User: The target is an HTH marR-type domain-containing protein.

Target sequence: MAPALSLPALSSELRGVTMHLSRRLRNERADIDLGDSQFSVLAYLVRTGPHTPNELSVWEHVTPPSMNRTLNVLETAGLVTRTPDASDGRKVFVTATENGFAVVKETRRRRDAWLHSRLSALTPAERRVLEEATVILRTIVAP

Starting binder: SSDDDADAEDAILMVTQAIAFEKKQFAKMTGAEAEKAKKKYKGYEKEMAALIKKIKASKDSAEKKKLTAQLKAVHQKALALFTTFIIKYFKANQ

Modelled complex:
């Protein structure tokens, strides 16, 4: 028998499986129909707090006009609001609203529910392996 | 329940981020009206901080749910004060 999975083979398998898992999770969303970029911006605001449109453009790697269009969609949907800076009236901060927090929370709930359903079909030993894998994966993806 | 715990954690995150941002904005404001608004805001801030402390200390899901609702209610008042005043302040100082 050939040796256990080589490092290159493991890397390929891990990339493929994790990318597929990520896609399945992204399909689990709140009822509101946001595009991937729109949801990404909203989730970032929920996680990290208020930002200027320029900061968001840098984070998402898009142009300022493209970010403005995304923010207009989110604002029209009631998920974000713009507030002027107290000291510089030309500067605005984008803040997630309570509804914005709710959309992110519901998406997280649906993703967790999907995973819970899949995990409950596994043996306790299999779930233990995944628990250990989560710890390892956390270290691999850390900056 | 785990849903009540998650709701409490989300509310604490939202309120904590809001306080940090709103305090930073208030610190930039000057004048007699700004000082009145800051004083009223500080009252809400103290109330929210006390509720957050109680939520974090609680081991009872029903108690957490009640405290979380109270925290959100106080936050709505603090948010209304902040958003109304910053727009008024900006217009007055154009």
């Amino acid at each position: 028998m050939a040796p256990a999975l080589s490092l290159p083979a493991l890397s390929s398998e891990l990339r493929g499986v994790t990318m597929h898992l990520s896609r399945r999770l992204r399909n689990e969303r709140a009822d509101i129909d946001l595009g991937d970029s729109q949801f990404s911006v909203l989730a970032y605001l929920v996680r990290t707090g208020p930002h200027t449109p320029n900061e968001l453009s840098v984070w998402e790697h898009v142009t300022p006009p493209s970010m403005n269009r995304t923010l207009n969609v989110l604002e029209t949907a009631g998920l974000v609001t713009r507030t002027p800076d107290a000291s510089d009236g030309r500067k605005v901060f984008v803040t997630a609203t309570e509804n914005g927090f709710a959309v992110v929370k519901e998406t997280r709930r649906r993703r967790d529910a999907w995973l819970h359903s899949r995990l409950s079909a596994l043996t306790p030993a299999e779930r233990r392996v995944l628990e250990e894998a989560t710890v390892i994966l956390r270290t691999i993806v850390a900056p | 329940s785990s849903d009540d715990d998650a709701d409490a954690e989300d509310a604490i995150l939202m309120v904590t981020q809001a306080i940090a941002f709103e305090k930073k904005q208030f610190a930039k404001m000057t004048g007699a009206e700004a000082e009145k608004a800051k004083k009223k805001y500080k009252g809400y801030e103290k109330e929210m901080a006390a509720l957050i402390k109680k939520i974090k200390a609680s081991k009872d899901s029903a108690e957490k749910k009640k405290l979380t609702a109270q925290l959100k209610a106080v936050h709505q008042k603090a948010l209304a004060l902040f958003t109304t005043f910053i727009i008024k302040y900006f217009k007055a100082n154009q």

Advisor: All structures and outcomes here, whether gains, losses or ties, are computed rather than measured.

User: The binder's D7, in helix 1, forms a salt bridge with target K105. Is D7E likely to make the binder stickier?

Advisor: No, likely far less sticky. The variant has no reliably predicted binding position. Glutamate keeps the charge but adds a methylene, so side-chain length appears to matter here. The starting design remains the baseline.

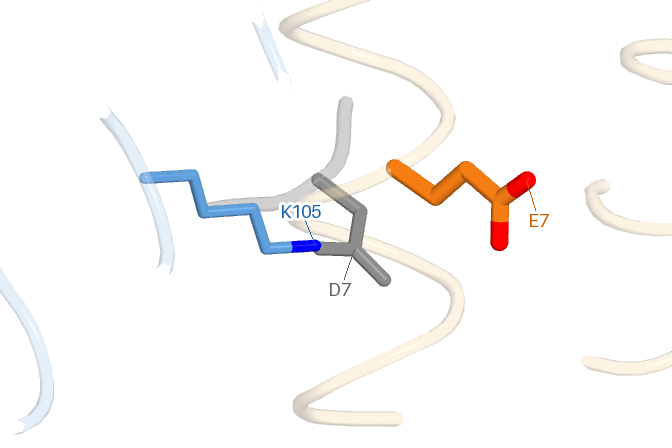
D7E beside target K105, with the old side chain gray, the new one orange and the target's residues blue. Throughout, dashed lines are the polar contacts of just the one model drawn; the discussion ignores those that don't recur across predictions.

User: Binder D10 pairs with target R108, and binder Q76, in helix 3, hydrogen-bonds to target E98. Does the variant with D10M and Q76S bind more tightly than the baseline?

Advisor: Yes, it is predicted to bind far more tightly. M10 lies against target F101 and K105, while S76 makes no lasting contact. Covering an aromatic ring and lysine's hydrocarbon stem may be worth more than two exposed polar interactions, though neither substitution can be credited alone. Both enter the baseline.

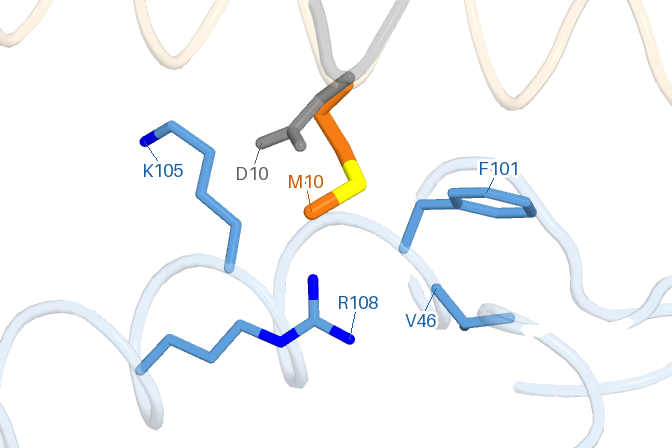
D10M with target V46, F101, K105 and R108.

User: Binder Q25 hydrogen-bonds to D85 and the backbone of A86 in a target loop. Q25Y: good idea or bad idea for binding?

Advisor: Bad idea; predicted binding drops sharply, and no dependable bound arrangement emerges. A bulky tyrosine probably cannot reproduce the hydrogen bonds of glutamine's amide. Q25 stays.

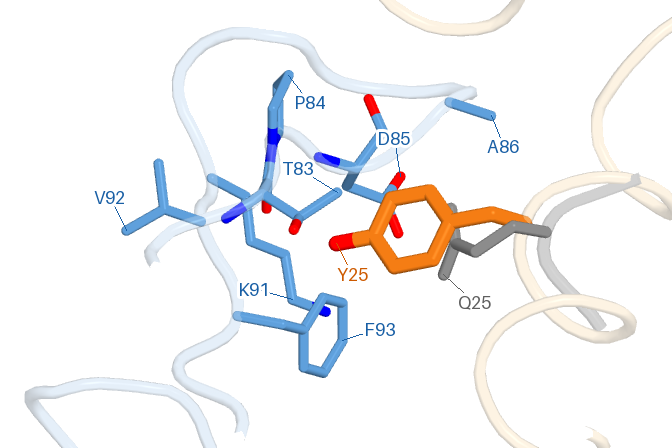
Q25Y overlaid on the baseline's pose, with target residues including D85, A86 and F93.

User: Binder A6 grazes target K105, and binder K72 forms a salt bridge with target E98. Is the variant with A6L and K72D worse at binding than the baseline?

Advisor: Yes, it is predicted to be far worse, and its placement on the target is uncertain. Aspartate would plausibly repel E98, but the larger leucine could also crowd the interface. Neither is kept.

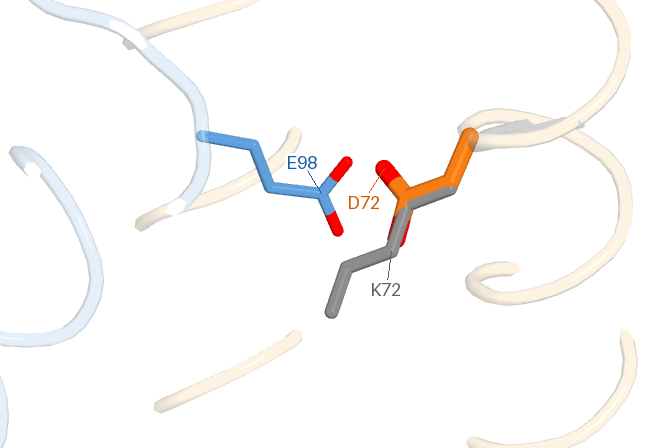
K72D overlaid on the baseline's pose, with target E98.

User: Binder F21 rests against target P50, F93 and T95, while binder I87 has no consistent partner on the target. Tell me plainly whether F21T with I87T helps or harms binding.

Advisor: Harms, by prediction. T21 still reaches P50 and F93 but loses T95. Binder Q25 gains contact with F93, and binder Q17 loses its hydrogen bond to the backbone of target R47. Threonine probably covers this nonpolar patch less well, although I87T could also unsettle helix 3. The baseline stands.

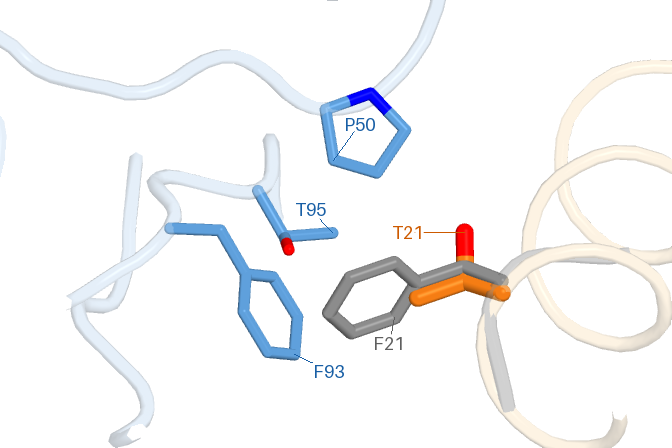
F21T with target P50, F93 and T95.

User: Binder L13 leans on target F101, and the binder's terminal Q94 skims target G89. Would L13V with Q94T likely compromise the binder's hold?

Advisor: Unlikely; the predicted hold stays about the same. V13 only brushes target V46 and F101, and T94 has no stable contact, suggesting that both positions are peripheral. Neither substitution is carried forward.

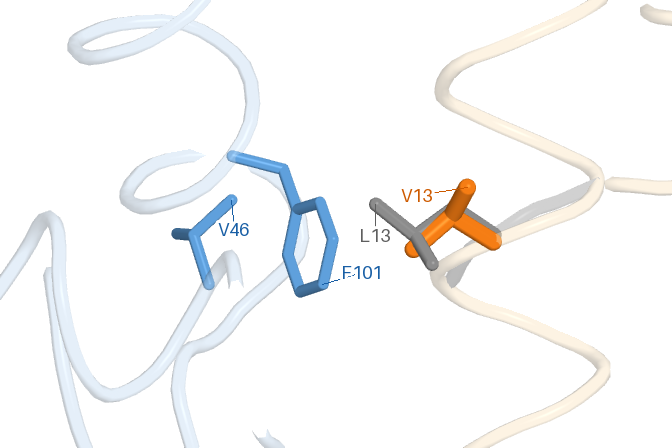
L13V with target V46 and F101.

User: Binder Q17 hydrogen-bonds to the backbone of target V46 and R47 and sits against G49. Is Q17M likely to make the binder stickier?

Advisor: No, likely much less sticky, with no convincing modelled complex. Methionine is similar in size but cannot donate hydrogen bonds, which the backbone at the end of this target helix probably needs. Q17 stays.

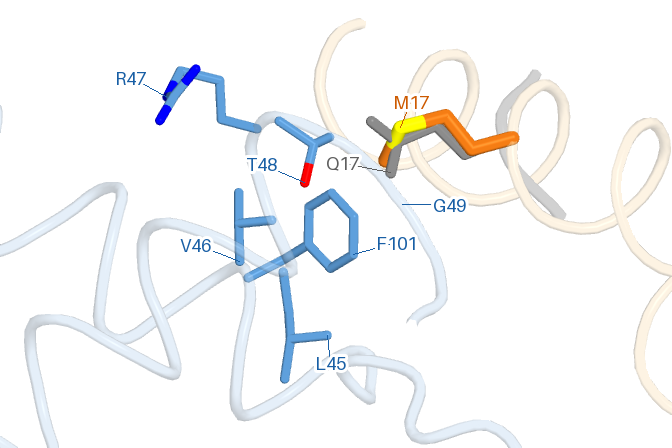
Q17M with target L45 through G49 and F101.

User: Binder M14 nestles against target E98 and F101. Does the M14Q variant bind more tightly than the baseline?

Advisor: No; modelled binding is weaker. Q14 keeps F101 but loses E98. A polar amide is probably a poorer fit than methionine between an aromatic ring and glutamate's carbon stem, so M14 is retained.

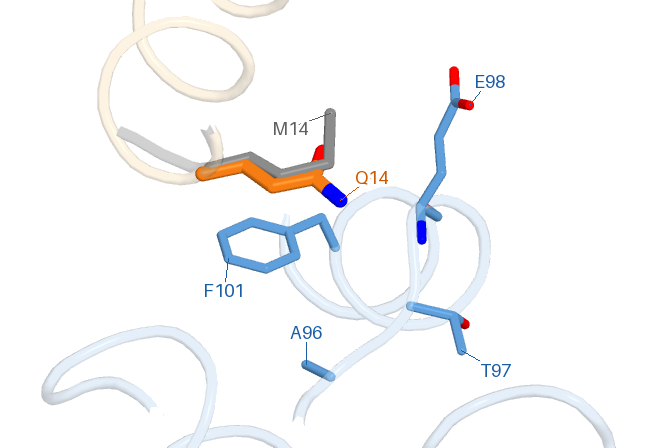
M14Q with target A96, T97, E98 and F101.

User: In the baseline carrying M10 and S76, D7 still pairs with target K105. D7E here: good idea or bad idea?

Advisor: Bad idea; computed binding again falls steeply, and the binder cannot be placed with confidence. The same result in two backgrounds supports the inference that this site needs aspartate's shorter reach. D7 stays.

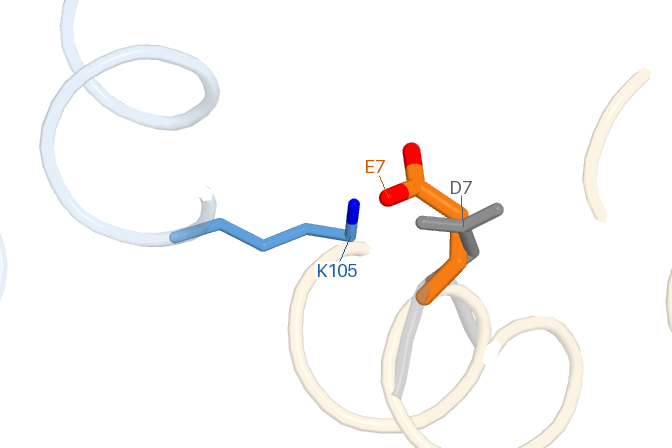
D7E overlaid on the baseline's pose, with target K105.

User: Binder F90, in helix 3, touches G89 in a target loop. Is the F90V variant worse at binding than the baseline?

Advisor: No, it is predicted to be better. V90 settles against target P84 and A86, and binder F21 gains contact with target T83. A compact hydrophobic side chain may let this loop sit more snugly against the binder. F90V joins the baseline.

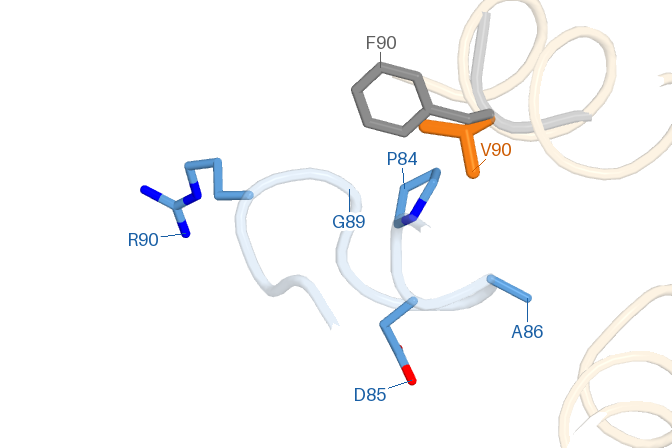
F90V with target P84, D85, A86, G89 and R90.

User: Binder K28 forms a salt bridge with target D85 and contacts A86. Tell me plainly whether K28S helps or harms binding.

Advisor: Neither, really, in the predictions. S28 just grazes target A86 and S87. Binder I86 gains target P84, while binder F21 loses target T83. The salt bridge may add little because water competes for both charges, or the new packing may compensate. The baseline keeps K28.

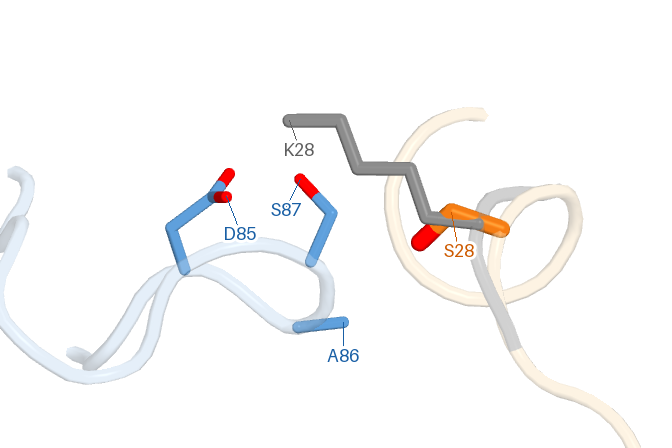
K28S with target D85, A86 and S87.

User: Binder F21 now contacts target P50, T83 and F93, and binder Y89 lightly touches target A86. Would F21Y with Y89R likely compromise the hold?

Advisor: Yes, the expected hold is much weaker. Y21 keeps P50 and F93, and R89 still only skims A86, but binder positions 21, 82 and 86 all lose T83. Binder Q17 also loses target G49, while binder Q25 and K72 gain packing against target A86 and E98, respectively. The added hydroxyl may shift the binder, though arginine could share the blame. Both are dropped.

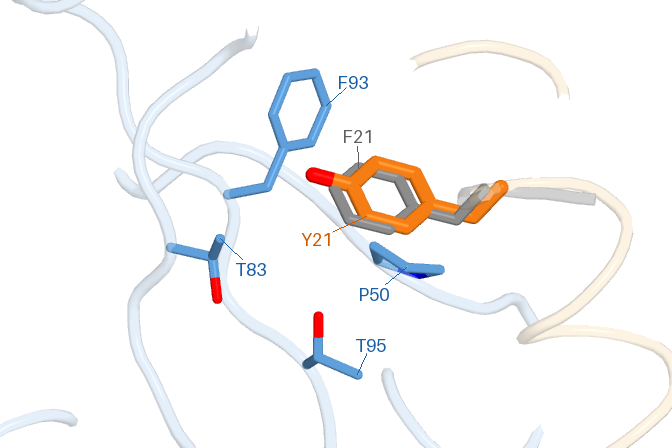
F21Y with target P50, T83, F93 and T95.

User: Binder K72 pairs with target E98. Is K72R likely to make the binder stickier?

Advisor: No, predicted binding is about unchanged. R72 preserves the salt bridge, so either positive side chain seems to serve. K72 stays.

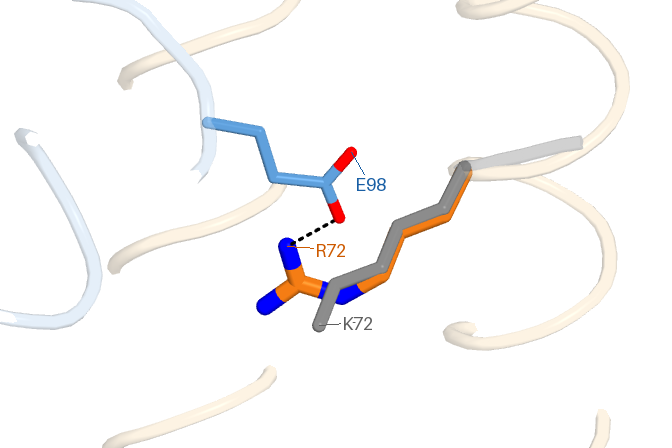
K72R with target E98.

User: Binder Q25 hydrogen-bonds to target D85 and the A86 backbone, and binder Q94 brushes target G89. Does the variant with Q25I and Q94S bind more tightly than the baseline?

Advisor: No; predicted binding is far weaker. I25 trades the hydrogen bonds for packing against target F93, and S94 has no lasting contact. Binder F21 and Y89 gain packing against target T95 and A86, respectively, while binder K28 loses A86 and binder I86 loses target T83. The substitutions are not separated, but the Q25Y result points to the missing amide as the likelier cause. Neither is kept.

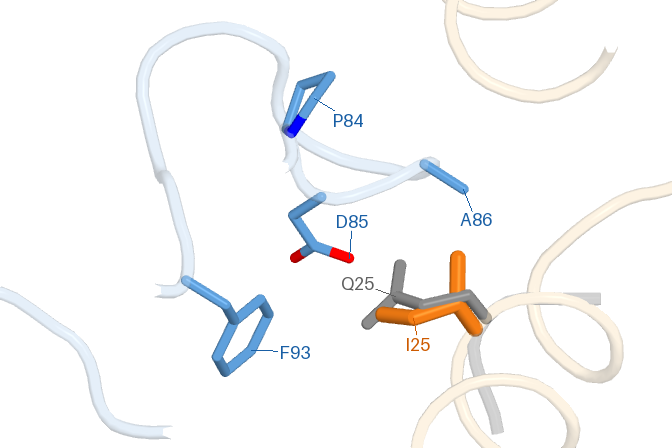
Q25I with target P84, D85, A86 and F93.

User: M29, in a binder loop, rests on target A86. M29L: good idea or bad idea for binding?

Advisor: Bad idea; modelled binding drops. L29 still meets A86, and binder Q25, K72 and I86 gain packing against target A86, E98 and P84, respectively, but binder F21 and F82 lose target T83. Branched leucine may nudge the binder aside, though these mixed changes give no clear explanation. M29 stays.

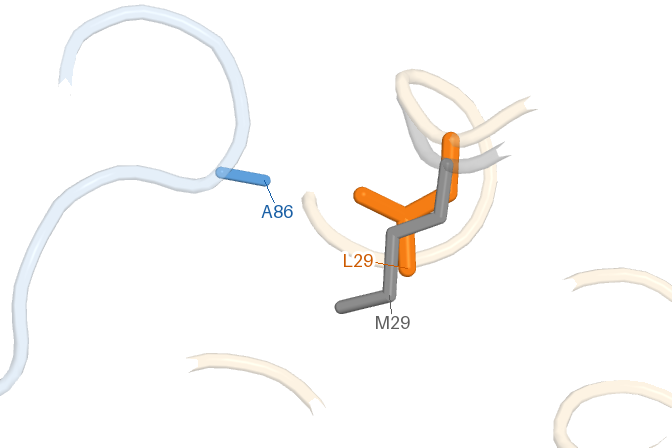
M29L with target A86.

User: Binder L13 lies against target V46 and F101. Is the L13M variant worse at binding than the baseline?

Advisor: No, it is predicted to be about equivalent. M13 keeps F101 and loses V46, while binder Q25 gains packing against target A86. As with valine, this position seems tolerant of different hydrophobic shapes. L13 stays.

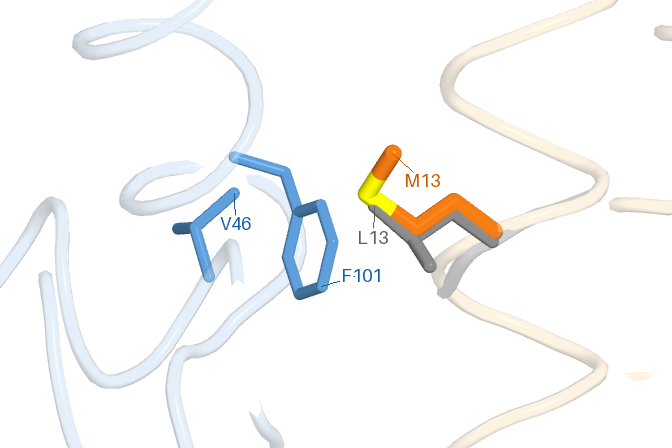
L13M with target V46 and F101.

User: Which design ranks best overall?

Advisor: The one carrying D10M, Q76S and F90V. It is predicted to bind far better than the start, with a confidently modelled interface.

Its sequence: SSDDDADAEMAILMVTQAIAFEKKQFAKMTGAEAEKAKKKYKGYEKEMAALIKKIKASKDSAEKKKLTAQLKAVHSKALALFTTFIIKYVKANQ

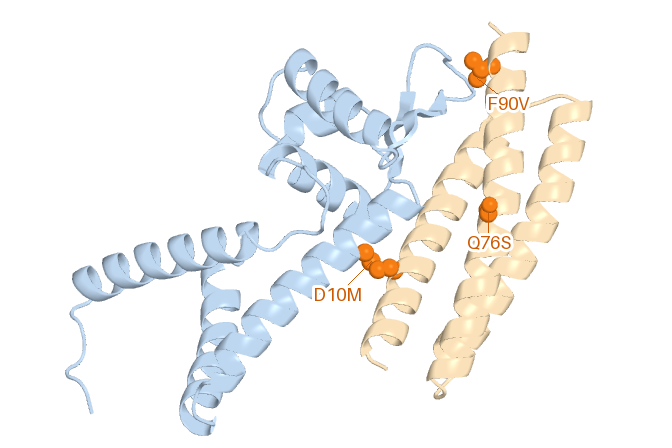
The final complex, with the target pale blue, the binder pale orange and the side chains that differ from the start as orange spheres.

User: What does this target want from a binder?

Advisor: The predictions favor precise polar anchors along the binder's helix 1: aspartate at 7 for target K105, glutamine at 17 for the backbone of target V46 and R47, and glutamine at 25 for target D85 and the A86 backbone.

Around these, they favor nonpolar packing. Binder M10, which arrives together with S76, joins M14 in covering target F101, and binder F21 covers target P50, T83 and F93. Flexible M29 and compact V90 suit the target loop around A86, with binder F82 and I86 resting on target T83 nearby. Lysine or arginine at binder position 72 complements target E98, and binder positions 13 and 28 allow some latitude.

The predictions argue against lengthening D7, replacing the amide of Q17 or Q25, making M14 polar or putting leucine at 29. On less direct evidence from paired substitutions, they also discourage a negative charge at 72 and threonine or tyrosine at 21.